# Tuning a minibinder against chorismate mutase

Target, chorismate mutase from Nocardioides (possibly one domain of it): MILEHVVLPVIPGREDDFLAAFARARPIISSMPGFVDLTLQRGIERPHQFLMLVRWESLSDHVDGFRGSSEYLEWKALLHHFYDPFPEVVHFEVPAGAARAAASLDEVRAGIDALDTRIIELVAARQQYVERAGELKRGQDTGAVRAPGRVEDVIRKARAAAQRAGASPDVVEATYRAMIGAFIDLELGVQGG

Starting binder, 63 residues: MEKFTEEDLKEMAELLEIAQRGEITDEQEDRFVELAARGLEQEDPKARKYFDQFLAVMKKLRQ

Structure prediction before any mutation:
Amino acid sequence: MILEHVVLPVIPGREDDFLAAFARARPIISSMPGFVDLTLQRGIERPHQFLMLVRWESLSDHVDGFRGSSEYLEWKALLHHFYDPFPEVVHFEVPAGAARAAASLDEVRAGIDALDTRIIELVAARQQYVERAGELKRGQDTGAVRAPGRVEDVIRKARAAAQRAGASPDVVEATYRAMIGAFIDLELGVQGG
Amino acid sequence: MEKFTEEDLKEMAELLEIAQRGEITDEQEDRFVELAARGLEQEDPKARKYFDQFLAVMKKLRQ
């Protein structure tokens, strides 16, 4: 896996037109063999510059596959006239993930512990919204909180998101069912109190 | 970007014919793409038609 890196210097005043054209171009590159993902970030200090990062399975997928394709002709027609000067593209290796690089169970455990800290912070943030929902539902039937049809919709969305992220849908479903159940109990307490 | 003209459209048609014969050079391909960018940004429907035909031809040539 490799990272394509480019700073796109968009002609000042053309940024909104560029972003609209980029939205039309995105399906083109995302359909290409070996494409993994793409991010586009606007510069803060230099708001006419955009950082584009693309992950490819191999260097050849980008430089031979995409650039040699007829799809690239449409990509060029949509985007290349926005740049001044024309940008320099460079490529970087993407190292193996930290989990694959772990050489011991102690390193694996430390990696999991670090992730658990981040998970707990997100659970705390989610709880703030659940408490607000309980407050807003005061005076309503408890069925507004229990919402069994909504629970199944959340699970369906969570399974789909797991698939896209490379996580086990079964693991994510089990986790979300337990979490939603606990949060329903918390929300009922807020609603009643 | 420069205004898309009838002369530009005629040049696109000529380059499309060259591509259809399998004789298009890299320089002619780049020229076609330049004209297409101009026509597509100005939403010219004939430029869109020629560009779509060009892409189909180039896809077969690059198989």

The site is a mostly helical stretch of the target from Gly68 to Phe82, plus Arg14 in a loop. The binder's second and third helices cover target Leu73 and Ala77, with salt bridges to target Arg14, Glu74 and Lys76. All structures and outcomes here are computed, not measured. Each candidate changes the binder and is compared with the parent, the best design so far.

## Glutamate 41 to aspartate, leucine 55 to tyrosine

The model predicts impaired binding for this pair. In the parent, binder Glu41 forms a salt bridge with target Arg14, and binder Leu55 rests against target Leu73 and Glu74. The candidate has no reliable placement, so neither change can be singled out. The starting design remains the parent.

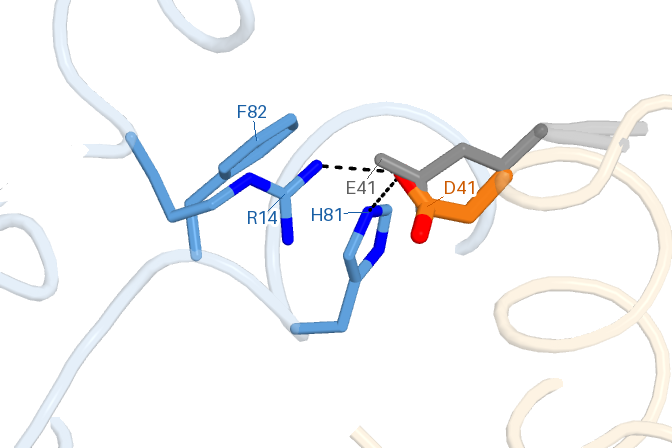
Glutamate 41 to aspartate near target Arg14, His81 and Phe82, with the old side chain gray, the new one orange and target residues blue. In every panel, a dashed line is a polar contact in that particular model; a bond that most other predictions lack is treated as absent in the text.

## Leucine 55 to isoleucine, lysine 59 to glutamate

With these changes, the modelled complex seems more loosely bound. Isoleucine branches closer to the backbone than leucine, and glutamate reverses a charge that only grazed target Ser70. Either could matter, but the pose is too uncertain to tell. Both are dropped.

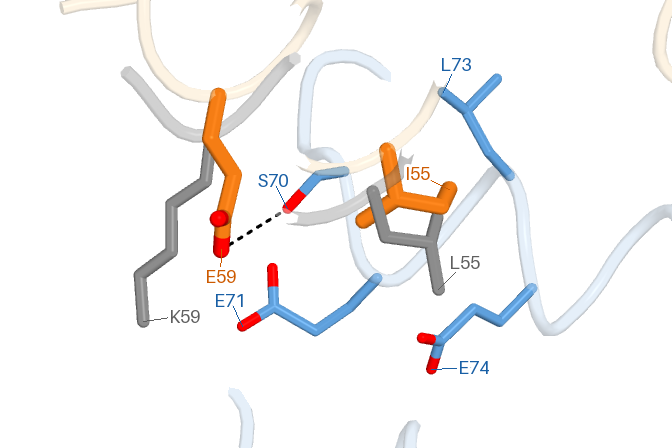
Leucine 55 to isoleucine and lysine 59 to glutamate, with target Ser70, Glu71, Leu73 and Glu74.

## Alanine 56 to glutamate, arginine 62 to lysine

These changes put predicted binding above the parent's. Binder position 56 makes no lasting target contact in either form. Binder Arg62 hydrogen-bonded to the backbone of target Gly68 and Ser69, whereas Lys62 lies against target Ser69 and Leu73. Those bonds therefore look dispensable, though the gain cannot be assigned to one change. Both carry forward.

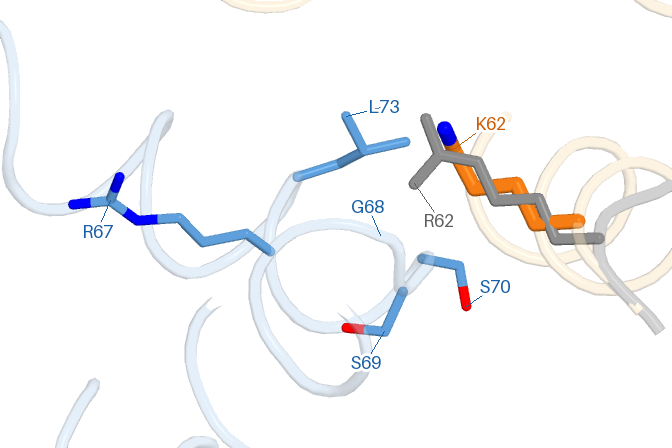
Arginine 62 to lysine, with target Arg67, Gly68, Ser69, Ser70 and Leu73.

## Phenylalanine 51 to tyrosine

The predicted verdict on this change is a large loss. Binder Phe51 touches target Glu74 and Ala77, while Tyr51 keeps only Ala77. The added hydroxyl may be too bulky here, or costly to shield from water. The parent keeps Phe51.

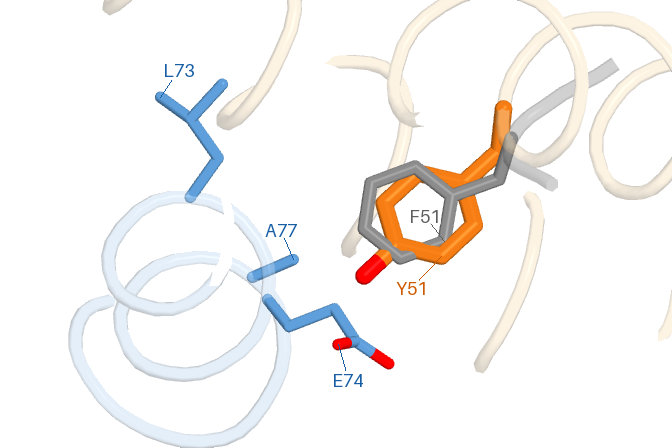
Phenylalanine 51 to tyrosine, with target Leu73, Glu74 and Ala77.

## Glutamate 41 to arginine

Swap in arginine and the binder is expected to end up weaker. Binder Arg41 hydrogen-bonds to target His81, but the salt bridge with target Arg14 disappears, and binder Met1 and Ala37 lose touch with that histidine. Trading an attractive charge for a repulsive one probably costs more than the new bond returns. Glu41 stays.

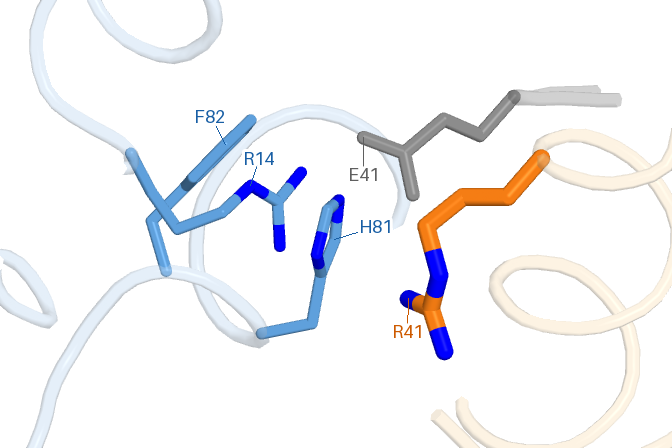
Glutamate 41 to arginine, with target Arg14, His81 and Phe82.

## Glutamate 41 to arginine, leucine 55 to methionine

For this variant, the interface is predicted to bind far worse, and no dependable pose emerges. It gives up the acid facing target Arg14 and alters the leucine beside target Glu74. Since arginine alone cost less, the flexible methionine may add to the damage. Neither is kept.

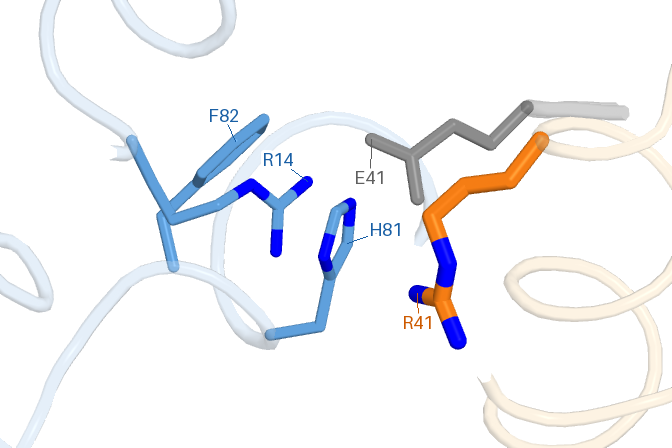
Glutamate 41 to arginine beside target Arg14, His81 and Phe82.

## Glutamate 6 to lysine, phenylalanine 51 to leucine

The model predicts improved binding for this pair. Binder position 6 stays clear of the target, and Leu51 only brushes target Glu74, where the ring touched both Glu74 and Ala77. Elsewhere, binder Leu40 now meets target Ala77 and Leu78, and binder Glu41 leans on target His81. The smaller side chain may let the second helix settle closer, although Lys6 could also contribute. This becomes the parent.

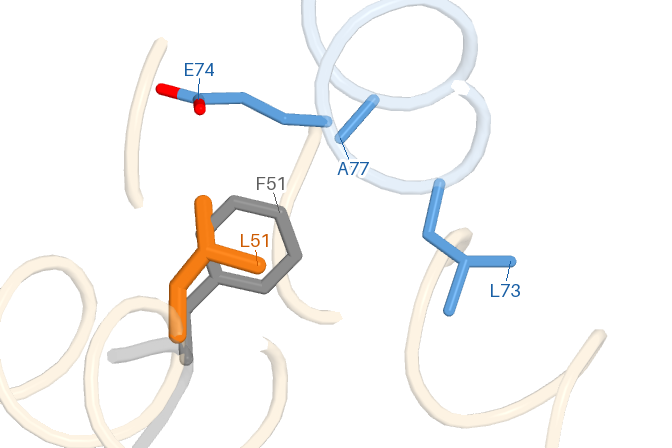
Phenylalanine 51 to leucine, with target Leu73, Glu74 and Ala77.

## Alanine 37 to leucine, lysine 59 to glutamine

With these changes, the modelled complex seems far more loosely bound, and its arrangement is uncertain. Binder Ala37 sits against target Ala77 and His81, where leucine may not fit. Binder Lys59, at the rim by target Ser70, also loses its charge, so crowding is only one possible cause. The parent stands.

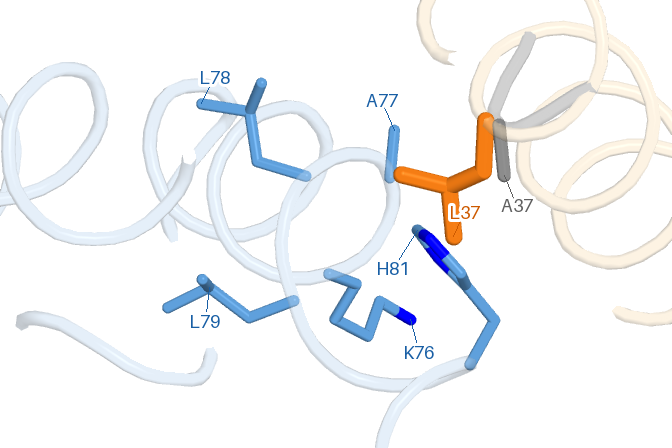
Alanine 37 to leucine, laid onto the parent's pose, with target Lys76, Ala77, Leu78, Leu79 and His81.

## Glutamate 43 to glycine, lysine 62 to arginine

This pair sends predicted binding below the parent's. Binder Lys62 touched target Ser69; Arg62 restores the hydrogen bonds to the backbone of target Gly68 and Ser69 and also reaches Leu73. The added contacts do not explain a loss. Glycine may loosen the binder loop at position 43, which has no regular target contact. Both changes are discarded.

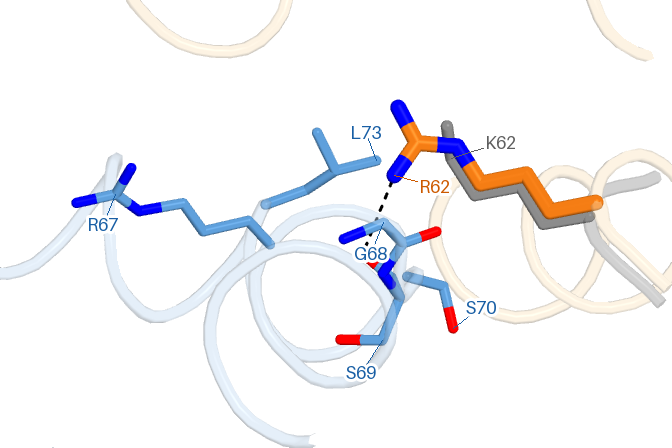
Lysine 62 to arginine, with target Arg67, Gly68, Ser69, Ser70 and Leu73.

## Glutamate 41 to arginine in the Leu51 parent

The computed verdict on arginine here is a large loss. In this parent, binder Glu41 both pairs with target Arg14 and hydrogen-bonds to target His81. Arg41 still touches the histidine but makes neither bond, which again suggests that this spot favors an acid. Glu41 is retained.

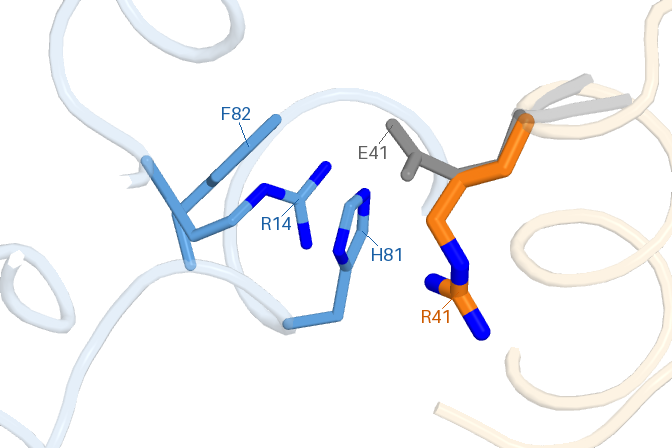
Glutamate 41 to arginine, shown with target Arg14, His81 and Phe82.

## Valine 33 to threonine, methionine 58 to arginine

Swap in these residues and the predicted binder ends up much weaker, with no trustworthy pose. Binder Val33 covers target Leu73, Lys76 and Ala77, and binder Met58 also meets that leucine. Placing a hydroxyl and a charge on this largely nonpolar patch plausibly spoils it, though their shares are unknown. The parent is unchanged.

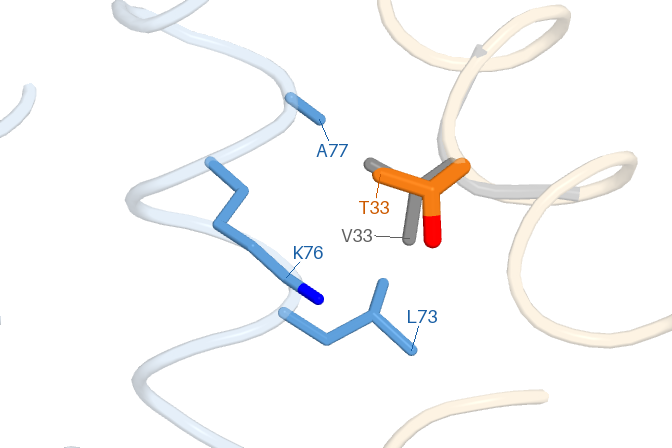
Valine 33 to threonine, with target Leu73, Lys76 and Ala77.

## Glutamate 41 to aspartate

For the aspartate variant, the interface is predicted to bind better. Binder Asp41 keeps the salt bridge to target Arg14 while giving up glutamate's contact with target His81. The shorter acid may hold the charge pair with less flexibility to lose. Its earlier loss alongside Tyr55 may thus reflect the tyrosine, although that parent differed. Asp41 carries forward.

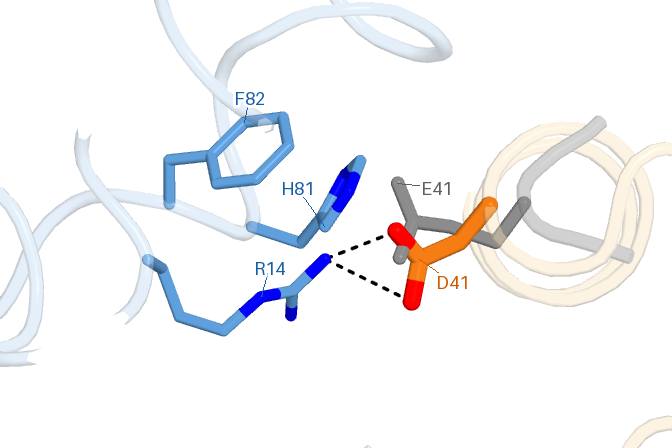
Glutamate 41 to aspartate, with target Arg14, His81 and Phe82.

## Lysine 59 to leucine

The model predicts impaired binding for leucine here. Old and new side chains both just skim target Ser70, so the contacts offer no explanation. Lysine may suit this rim position because target Glu71 is nearby. Lys59 stays.

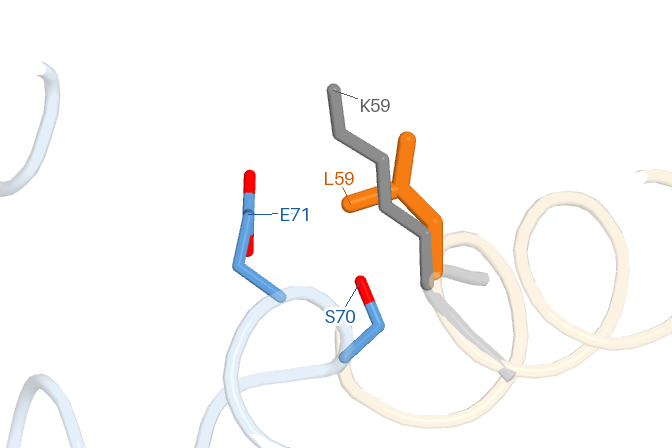
Lysine 59 to leucine, with target Ser70 and Glu71.

## Methionine 1 to lysine, alanine 37 to valine

With these changes, the modelled complex seems much looser and cannot be placed reliably. Binder Met1 and Ala37 both rest on target His81, with Ala37 also against target Ala77. This candidate too enlarges position 37, consistent with a tight space, but the new lysine could also be responsible. Neither survives.

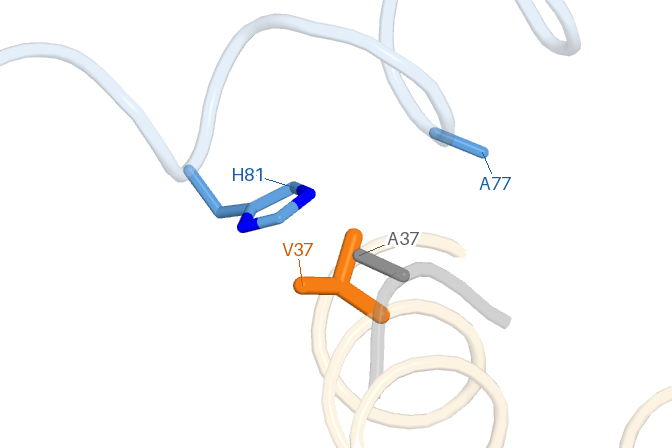
Alanine 37 to valine, with target Ala77 and His81.

## Aspartate 30 to glutamine, methionine 58 to leucine

These changes put predicted binding far below the parent's. Binder position 30 only grazes target Lys76 either way, but loses its complementary charge. Binder Leu58 scarcely reaches target Leu73, which methionine covered. The third helix's contacts also shift: binder Leu55 meets target Ser70, binder Lys59 pairs with target Glu71, and binder Lys62 trades target Ser69 for the Gly68 backbone. These apparently fail to compensate, and the parent stands.

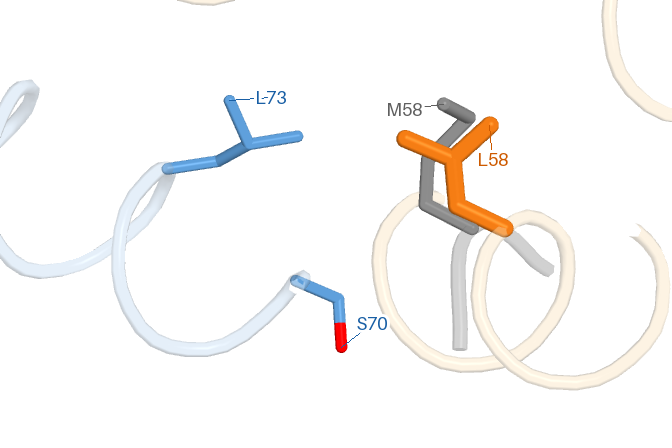
Methionine 58 to leucine, with target Ser70 and Leu73.

## Glutamate 29 to phenylalanine, aspartate 41 to serine

The predicted verdict on this pair is a large loss, with no credible pose. Serine cannot replace binder Asp41's salt bridge to target Arg14, and phenylalanine adds a rigid ring where binder Glu29 lay against target Leu73. The missing acid fits the earlier results, but is not isolated here. Both are dropped.

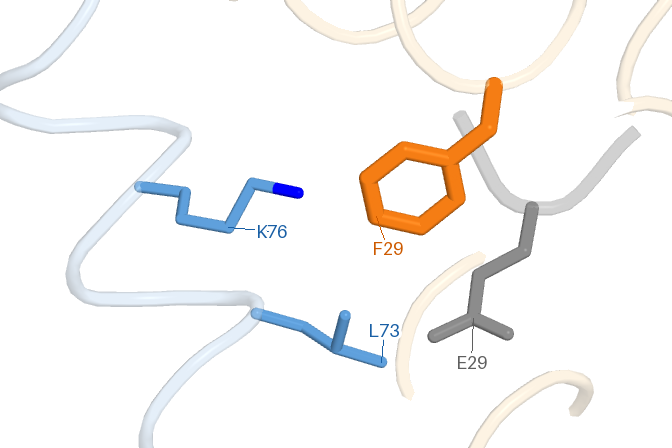
Glutamate 29 to phenylalanine, with target Leu73 and Lys76.

## Glutamate 29 to glutamine, leucine 55 to valine

Swap in these residues and the binder is expected to end up weaker. Binder Gln29 still meets target Leu73. Binder Val55 leaves target Leu73 and Glu74 for Ser70, making a backbone hydrogen bond. Binder Leu51, Lys59 and Lys62 gain contacts with target Glu74, Glu71 and Gly68, respectively. Reduced cover of the target leucine may outweigh these, though the lost charge at 29 could matter too. The parent is kept.

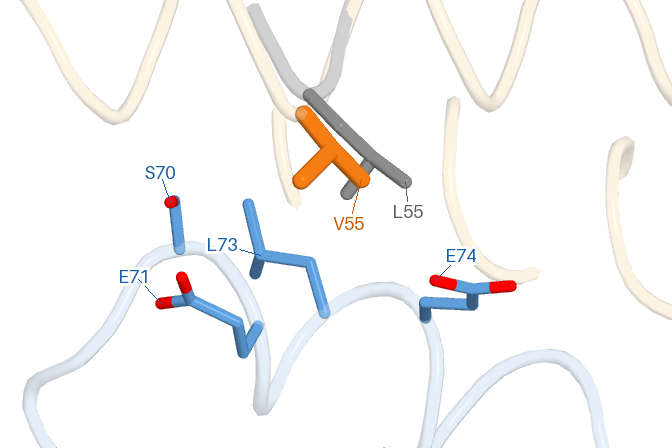
Leucine 55 to valine, with target Ser70, Glu71, Leu73 and Glu74.

## Aspartate 30 to isoleucine, lysine 62 to arginine

For this variant, the interface is predicted to bind far worse. In the parent, binder Asp30 lies just within reach of target Lys76, and binder Lys62 touches target Ser69 and Ser70. Without a settled pose, the lost acid and the bulkier base cannot be told apart as causes. Neither is adopted.

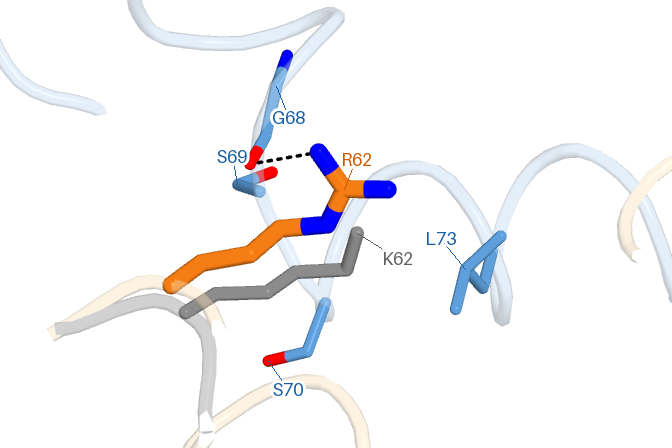
Lysine 62 to arginine, with target Gly68, Ser69, Ser70 and Leu73.

## What this target wants from a binder

The best design is the candidate that introduced aspartate 41 alone. It also carries Lys6, Leu51, Glu56 and Lys62, has a confidently modelled interface, and is predicted to bind far better than the start.

Final binder: MEKFTKEDLKEMAELLEIAQRGEITDEQEDRFVELAARGLDQEDPKARKYLDQFLEVMKKLKQ

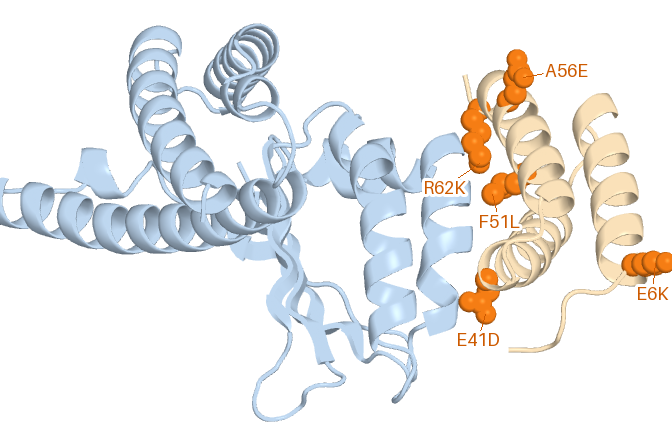
The final complex, with the target pale blue, the binder pale orange and side chains that differ from the start as orange spheres.

The predictions favor nonpolar cover of target Leu73 by binder Val33, Phe54, Leu55 and Met58, with Glu29 alongside. Binder Leu40 covers target Ala77 and Leu78, while Met1 and a small Ala37 meet target His81. Every candidate altering binder position 33, 37, 55 or 58 lost ground, though always with a second change.

Around this core, the clearest predicted preference is an acid at binder position 41 facing target Arg14, ideally aspartate. Binder Arg48 pairs with target Glu74, although binder Asp52 leaves a like charge nearby. Lysine is favored over leucine at binder position 59. Leucine at 51 and lysine at 62 also appear favored, but each arrived with a partner change.

The predictions argue against arginine at 41 and tyrosine at 51 and, less directly, against bulk at 37, polar side chains in the core and removing the acid at 30. Extra hydrogen bonds or salt bridges at the rim do not by themselves signal better predicted binding.